# Binding the helical face of a NifB/NifX family protein

The target was a NifB/NifX family molybdenum-iron cluster-binding protein from an unclassified Butyrivibrio, possibly a single domain of it.

Target sequence: MENTLVAVGYDNDPNTKVSFREIKNAAIYELSDDNIQQIDNRTLPDVAAYPVPDGGGCAGRNDEYVNAIADVLHDCEYLLLKEVGAYPSRVLLRRGIQTLEQEGDIESLLIKIQQYLKARR

Starting minibinder, 89 residues: ESLIKILISAIEYLKSIVKESDDDDDVLVKELNKKIFEIFIKVAEYLKKKDKKEVKKLVKKFIKKVEKKLKKHNPKYAKEFRKLVAKLL

The site spanned two helical stretches of the target, Ala86 to Arg94 and Leu109 to Arg120, with strand and loop residues Gln98 to Gln102 between them. The binder met it with helix 1, helix 2 and their connecting loop. Nothing was assayed: all structures and effects on binding were predicted by a model.

Each design was made from, and compared with, the best one so far, called the reference. Residues named below belong to the binder if numbered under 50 and to the target if numbered over 60.

## The polar contacts and helix 1

Against the starting reference, the Ile8→Leu + Asp25→Ser + Asn33→Ser design lost heavily on predicted affinity. Ile8 had rested on target Tyr116, Ala119 and Arg120, Asp25 had a backbone hydrogen bond with Arg90, and Asn33 had hydrogen bonds to Ser89, Thr99 and Glu101. The shorter Ser33 may have fallen short of its partners, but the design could not be placed reliably on the target, and no edit could be singled out.

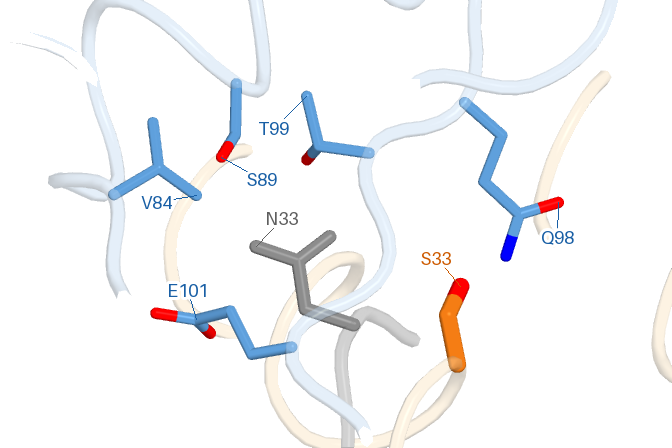
Asn33→Ser, laid onto the earlier pose near target Ser89, Thr99 and Glu101, with the old side chain gray, the new one orange and target residues blue. In every panel, a dashed line is a polar contact in that particular model; the text follows the consensus of the predictions, so the two can differ.

The binder bearing Asp26→Thr underperformed the reference in the model. At the start of helix 2, Thr26 kept the contact with target Ala86 and added Arg90, but the Lys15 salt bridge to Glu77 and the Ser21 backbone bond to Arg94 disappeared. Removing a negative charge near arginines plausibly contributed.

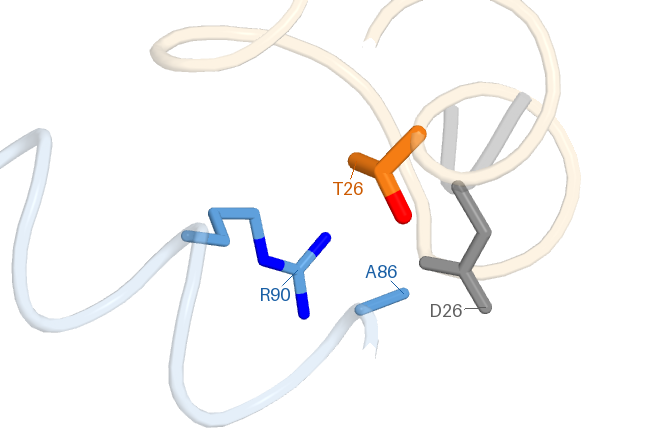
Asp26→Thr beside target Ala86 and Arg90.

With Ile8→Leu alone, binding was predicted to be poorer. Leu8 still lay against target Tyr116 and Arg120 but missed Ala119, and binder Glu12 lost its hydrogen bond to Tyr116 and its salt bridge to Arg120. Leucine branches farther from the backbone than isoleucine, a shape that apparently fitted this part of helix 1 less well.

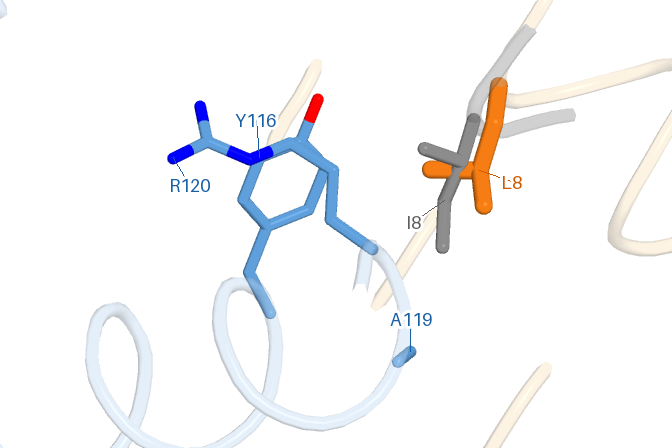
Ile8→Leu beside target Tyr116, Ala119 and Arg120.

## The loop and its flanks

When Asp22→Glu was modeled, the stability of the complex was essentially unaffected. Both acidic side chains only grazed target Arg94, so an extra methylene in this loop position had little to act on.

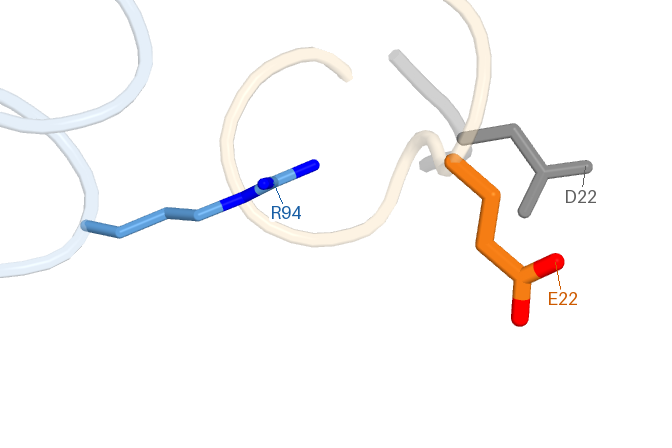
Asp22→Glu near target Arg94.

Lys19→Asp + Asp23→Trp made little difference to predicted binding. Lys19, at the end of helix 1, had lain across target Leu93 and Arg94, whereas Asp19 scarcely reached them. Trp23 retained the backbone hydrogen bond with Arg90, and Asn33 gained one with Gln102, so gains and losses may have canceled.

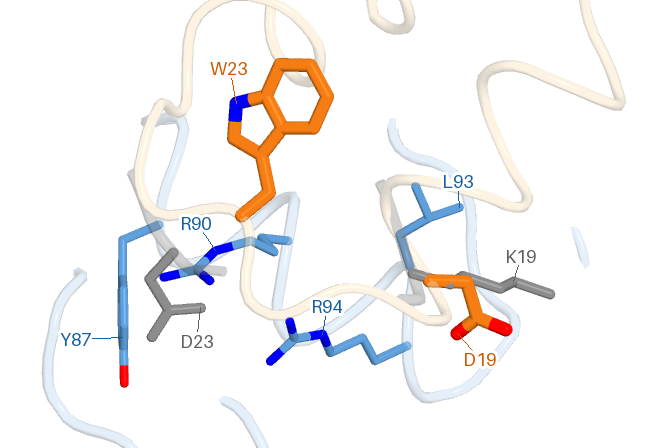
Lys19→Asp + Asp23→Trp near target Tyr87, Arg90, Leu93 and Arg94.

Against the reference, the Lys19→Val + Ala44→Ile design won on predicted affinity, and both edits were carried forward. Val19 preserved the packing on target Leu93 and Arg94 and the backbone bond to Arg94, without placing a positive charge beside the arginine. On helix 2, Ile44 reached Gln115, where alanine had made no lasting contact. Either change could have supplied the gain.

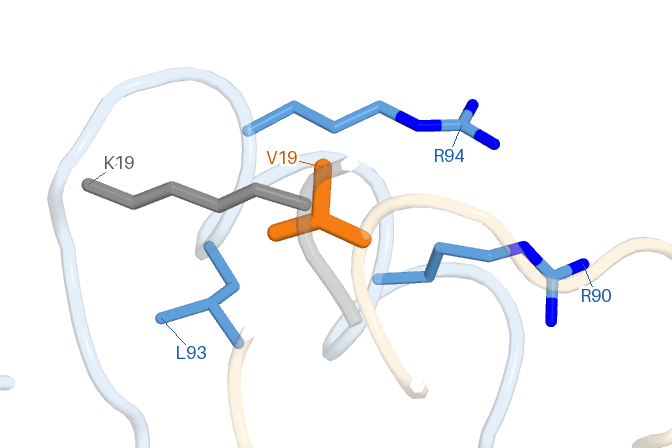
Lys19→Val beside target Arg90, Leu93 and Arg94.

## Helix 2 and the surface around Tyr116

The binder bearing Asp23→Tyr + Asp26→Trp + Phe40→Glu fell far below the reference in predicted binding. The aromatic replacements gave up salt bridges from Asp23 to target Arg90 and from Asp26 to Arg61 and Arg90. Phe40 had packed against Lys112, Ile113 and Tyr116; Glu40 kept only Tyr116 of these, while hydrogen bonding to Tyr78 and Gln98. Those bonds apparently could not repay the lost ion pairs and the cost of a charge in nonpolar surroundings.

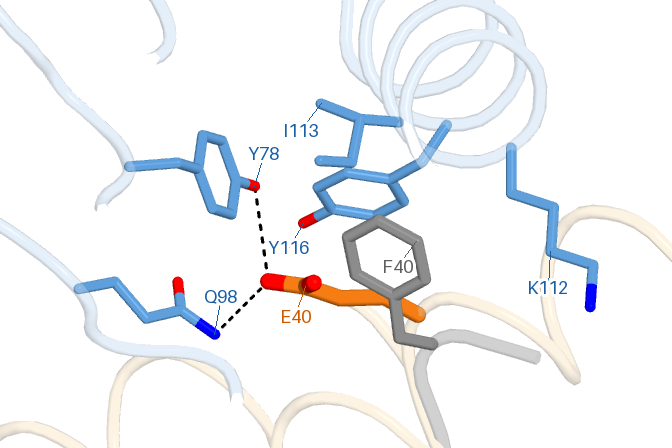
Phe40→Glu among target Tyr78, Gln98, Lys112, Ile113 and Tyr116.

With Ile11→Tyr + Phe40→Leu, binding was expected to be much poorer. Tyr11 stayed on target Tyr116 and added a hydrogen bond to Gln98, but binder Lys15 lost its packing there. Leu40 touched only Tyr116. Crowding at position 11 or a poor fit at position 40 could each have been responsible.

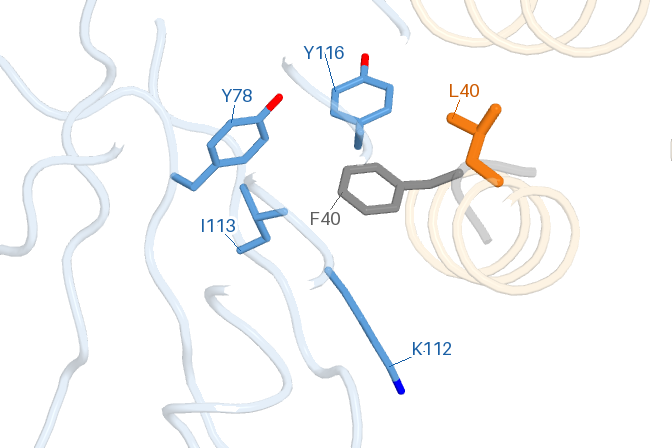
Phe40→Leu near target Tyr78, Lys112, Ile113 and Tyr116.

When Leu3→Asn + Ser21→Val + Phe37→Trp was modeled, the complex was stabilized, and this design became the reference. Position 3 stayed clear of the target, and Val21 shifted the loop's backbone hydrogen bond from Arg94 to Arg90. In the previous reference, Phe37 had packed only on Gln102, whereas Trp37 spanned Leu100, Gln102 and Leu109 and hydrogen bonded to Gln102. The broader indole ring was a plausible source of the gain, although it was never tested alone.

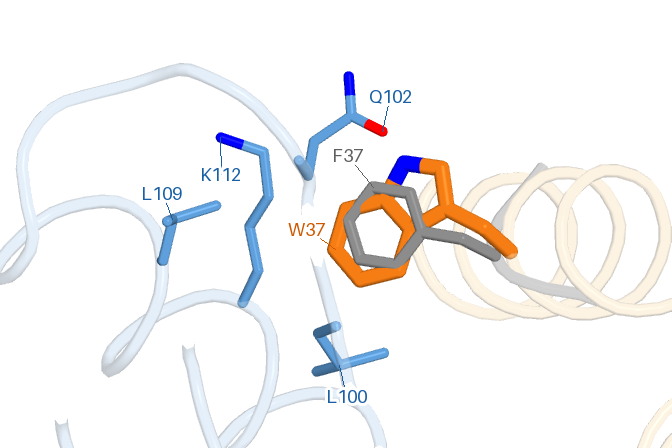
Phe37→Trp among target Leu100, Gln102, Leu109 and Lys112.

## Packing across the two helices

Lys5→Arg + Ile8→Leu + Val18→Phe was predicted to impair binding severely. Arg5 made no lasting contact, and Leu8 touched the same target residues as Ile8. Phe18 extended beyond Arg90 and Leu93 to Ser89, while the backbone bond to Arg90 and the Asn33 bond to Ser89 were lost. The ring may have crowded this polar network, adding to the cost already seen for Leu8.

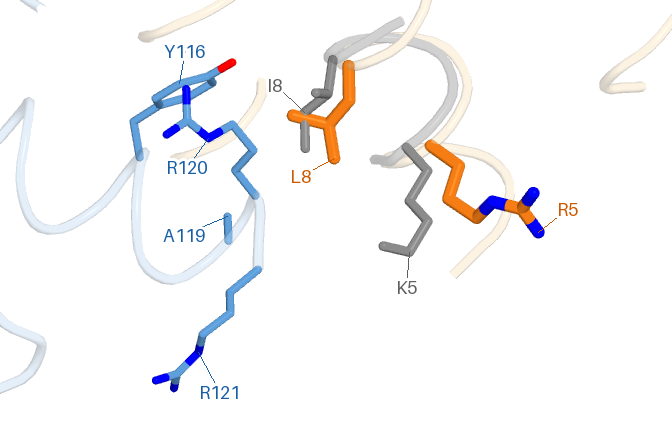
Ile8→Leu + Lys5→Arg near target Tyr116, Ala119, Arg120 and Arg121.

Against the reference, the Ile8→Leu + Asp22→Gly + Ile44→Val design lost on predicted affinity. Position 22 only brushed target Arg90 before and after. The smaller Val44 kept Gln115 but traded Lys112 for Tyr116, and Phe40 also left Lys112. Since Leu8 had been unfavorable alone, the other edits were not necessarily at fault.

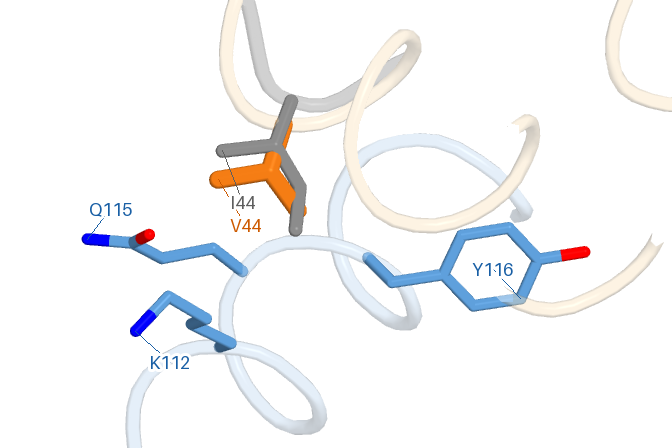
Ile44→Val beside target Lys112, Gln115 and Tyr116.

The binder bearing Val18→Gln + Asn33→Thr + Ile36→Thr underperformed the reference by a wide margin in the model. Val18 had packed on target Arg90 and Leu93, Asn33 had bonded to Ser89, and Ile36 had skimmed Gln98. No dependable binding geometry emerged, so the cause was uncertain, though making two nonpolar positions polar could have weakened the packing.

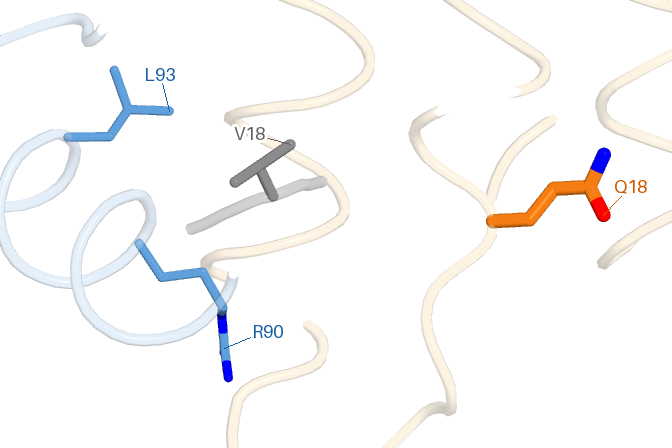
Val18→Gln, laid onto the earlier pose beside target Arg90 and Leu93.

With Val29→Met + Phe40→Asn, binding was expected to be far poorer. Met29 retained valine's contacts with target Ala86 and Arg90. Phe40 had touched Tyr78, Lys112, Ile113 and Tyr116, but Asn40 reached only Tyr116. A short polar amide seemed ill suited to that largely nonpolar surface, although Met29 could have shared the blame.

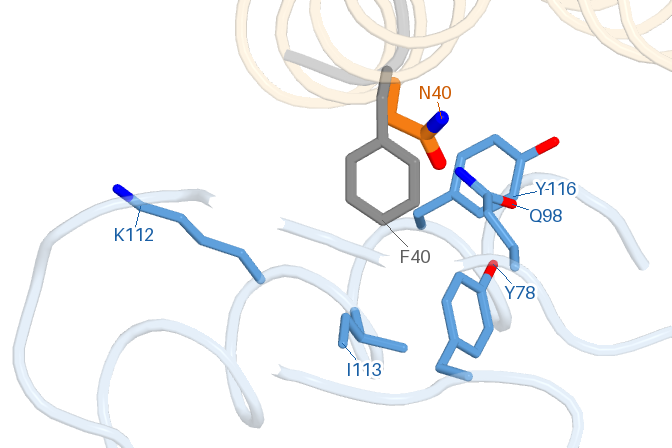
Phe40→Asn near target Tyr78, Gln98, Lys112, Ile113 and Tyr116.

When Ile11→Phe + Ile36→Phe was modeled, the complex was strongly destabilized. Phe11 added target Gln98 to its Tyr116 contact, and Phe36 moved onto Tyr116 as well. The binder shifted, gaining contacts near Ala119 while Val29 left Ala86 and Arg90 and Asn33 left Ser89. The two rings apparently needed more room than the original arrangement allowed.

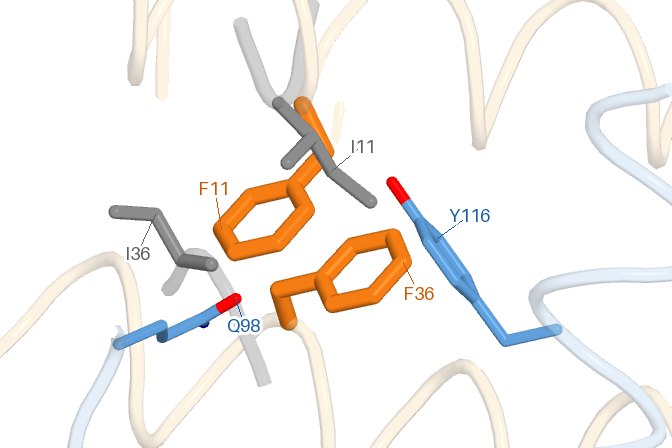
Ile11→Phe + Ile36→Phe beside target Gln98 and Tyr116.

Phe40→Met was predicted to improve binding, and this design became the reference. Met40 kept target Tyr78 and Tyr116 while giving up Lys112 and Ile113. Binder Lys15 gained a hydrogen bond to Gln98 and Val21 packed on Arg90, although Trp37 lost its bond to Gln102. The contacts did not clearly explain the gain. An unbranched, flexible, sulfur-containing chain may simply have fitted the two tyrosines better.

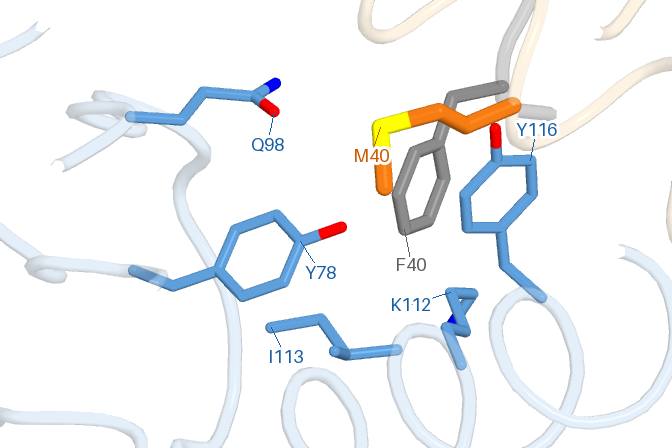
Phe40→Met among target Tyr78, Gln98, Lys112, Ile113 and Tyr116.

## The rim of the interface

Against the reference, the Ile8→Val design roughly tied on predicted affinity. Ile8 now touched only target Arg120, and Val8 touched both Arg120 and Tyr116. Valine shares isoleucine's branch at the β-carbon, which may explain why it was tolerated where leucine had not been.

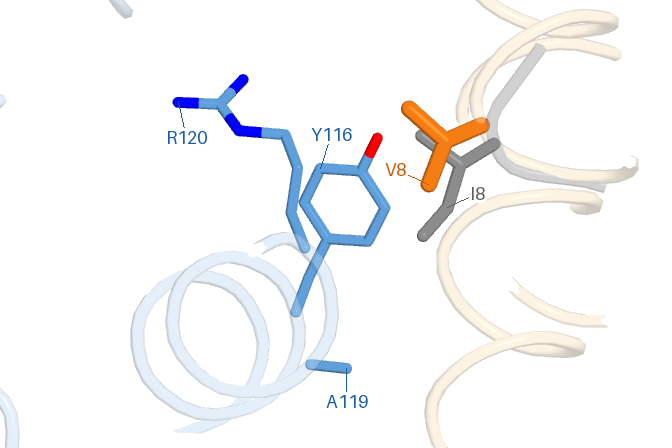
Ile8→Val beside target Tyr116, Ala119 and Arg120.

The binder bearing Ile41→Leu + Val43→Thr + Lys48→Gly performed much like the reference in the model. Leu41 still packed on target Lys112, Thr43 still packed on Tyr116, and position 48 remained away from the target. Replacements of similar size seemed sufficient for these two helix 2 contacts.

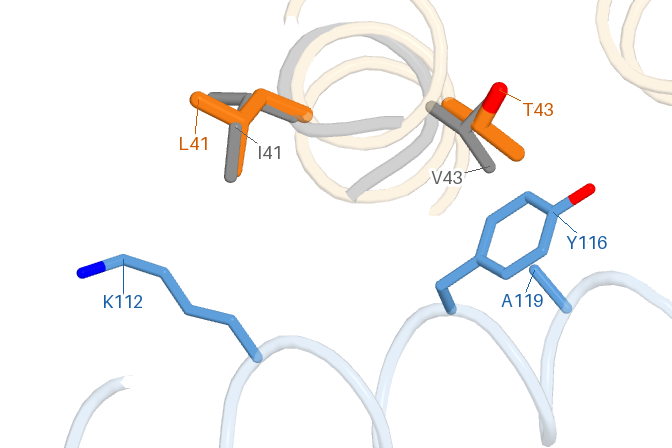
Val43→Thr + Ile41→Leu near target Lys112, Tyr116 and Ala119.

With Asp24→Arg + Val29→Phe, binding was expected to be poorer. Position 24 made no lasting contact either way. Phe29 kept target Ala86 and spread onto Val84, Gly85 and Ser89, but left Arg90, as did binder Val18. The ring may have pushed the binder away from that arginine, and the added positive charge in the loop may have hurt too.

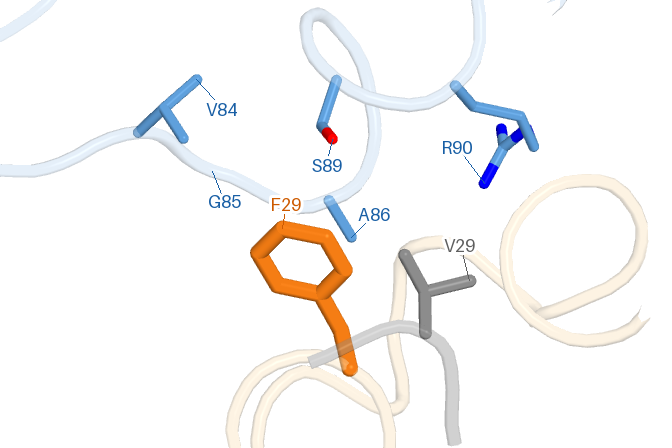
Val29→Phe among target Val84, Gly85, Ala86, Ser89 and Arg90.

When Asp24→Val + Lys30→Gln + Val43→Ala was modeled, the complex was greatly destabilized. Lys30 had formed a salt bridge with target Glu101, bonded to the Val84 backbone and packed on Ala86, and Gln30 did none of these. Ala43 lost Tyr116, Val24 gained a backbone bond with Arg90, and the binder shifted. Losing a hold at both ends of the helix 2 contact was a likely cause.

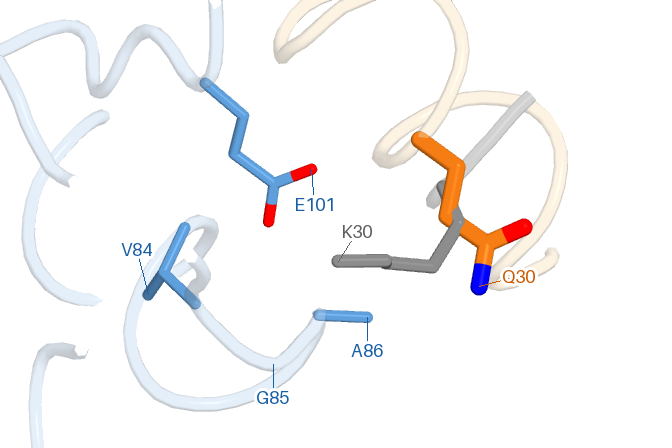
Lys30→Gln near target Val84, Gly85, Ala86 and Glu101.

## What the target asks of a binder

The best design overall carried Leu3→Asn + Lys19→Val + Ser21→Val + Phe37→Trp + Phe40→Met + Ala44→Ile. Its interface was modeled with confidence, and its predicted binding was far better than that of the starting design.

Final sequence: ESNIKILISAIEYLKSIVVEVDDDDDVLVKELNKKIWEIMIKVIEYLKKKDKKEVKKLVKKFIKKVEKKLKKHNPKYAKEFRKLVAKLL

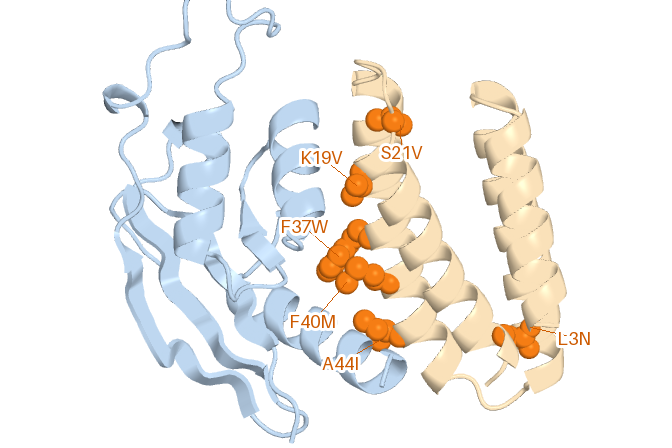
The whole final complex, with the target pale blue, the binder pale orange and side chains that differ from the start as orange spheres.

The predictions favored a nonpolar face on helix 2: Trp37 across target Leu100, Gln102 and Leu109, Met40 against Tyr78 and Tyr116, and Ile44 against Lys112, Gln115 and Tyr116. Of these, only Met40 was tested alone. On helix 1 and the loop, they favored compact β-branched side chains, with isoleucine or valine at 8, isoleucine at 11, and valines at 18, 19 and 21 along target Arg90, Leu93 and Arg94.

They also favored keeping the polar anchors, with Asp26 paired to target Arg61, Lys30 to Glu101 and Asn33 to Ser89. Positions 22, 41 and 43 tolerated conservative edits.

Leucine at 8 and threonine at 26 were each disfavored on their own. Less certainly, because they came with other edits, the predictions argued against aromatic rings at 11, 18, 29 and 36, and against glutamate, asparagine or leucine at 40. Larger side chains often added local contacts in designs that were predicted to bind less well, so the model seemed to favor a close fit across the whole site over bulk at any one position.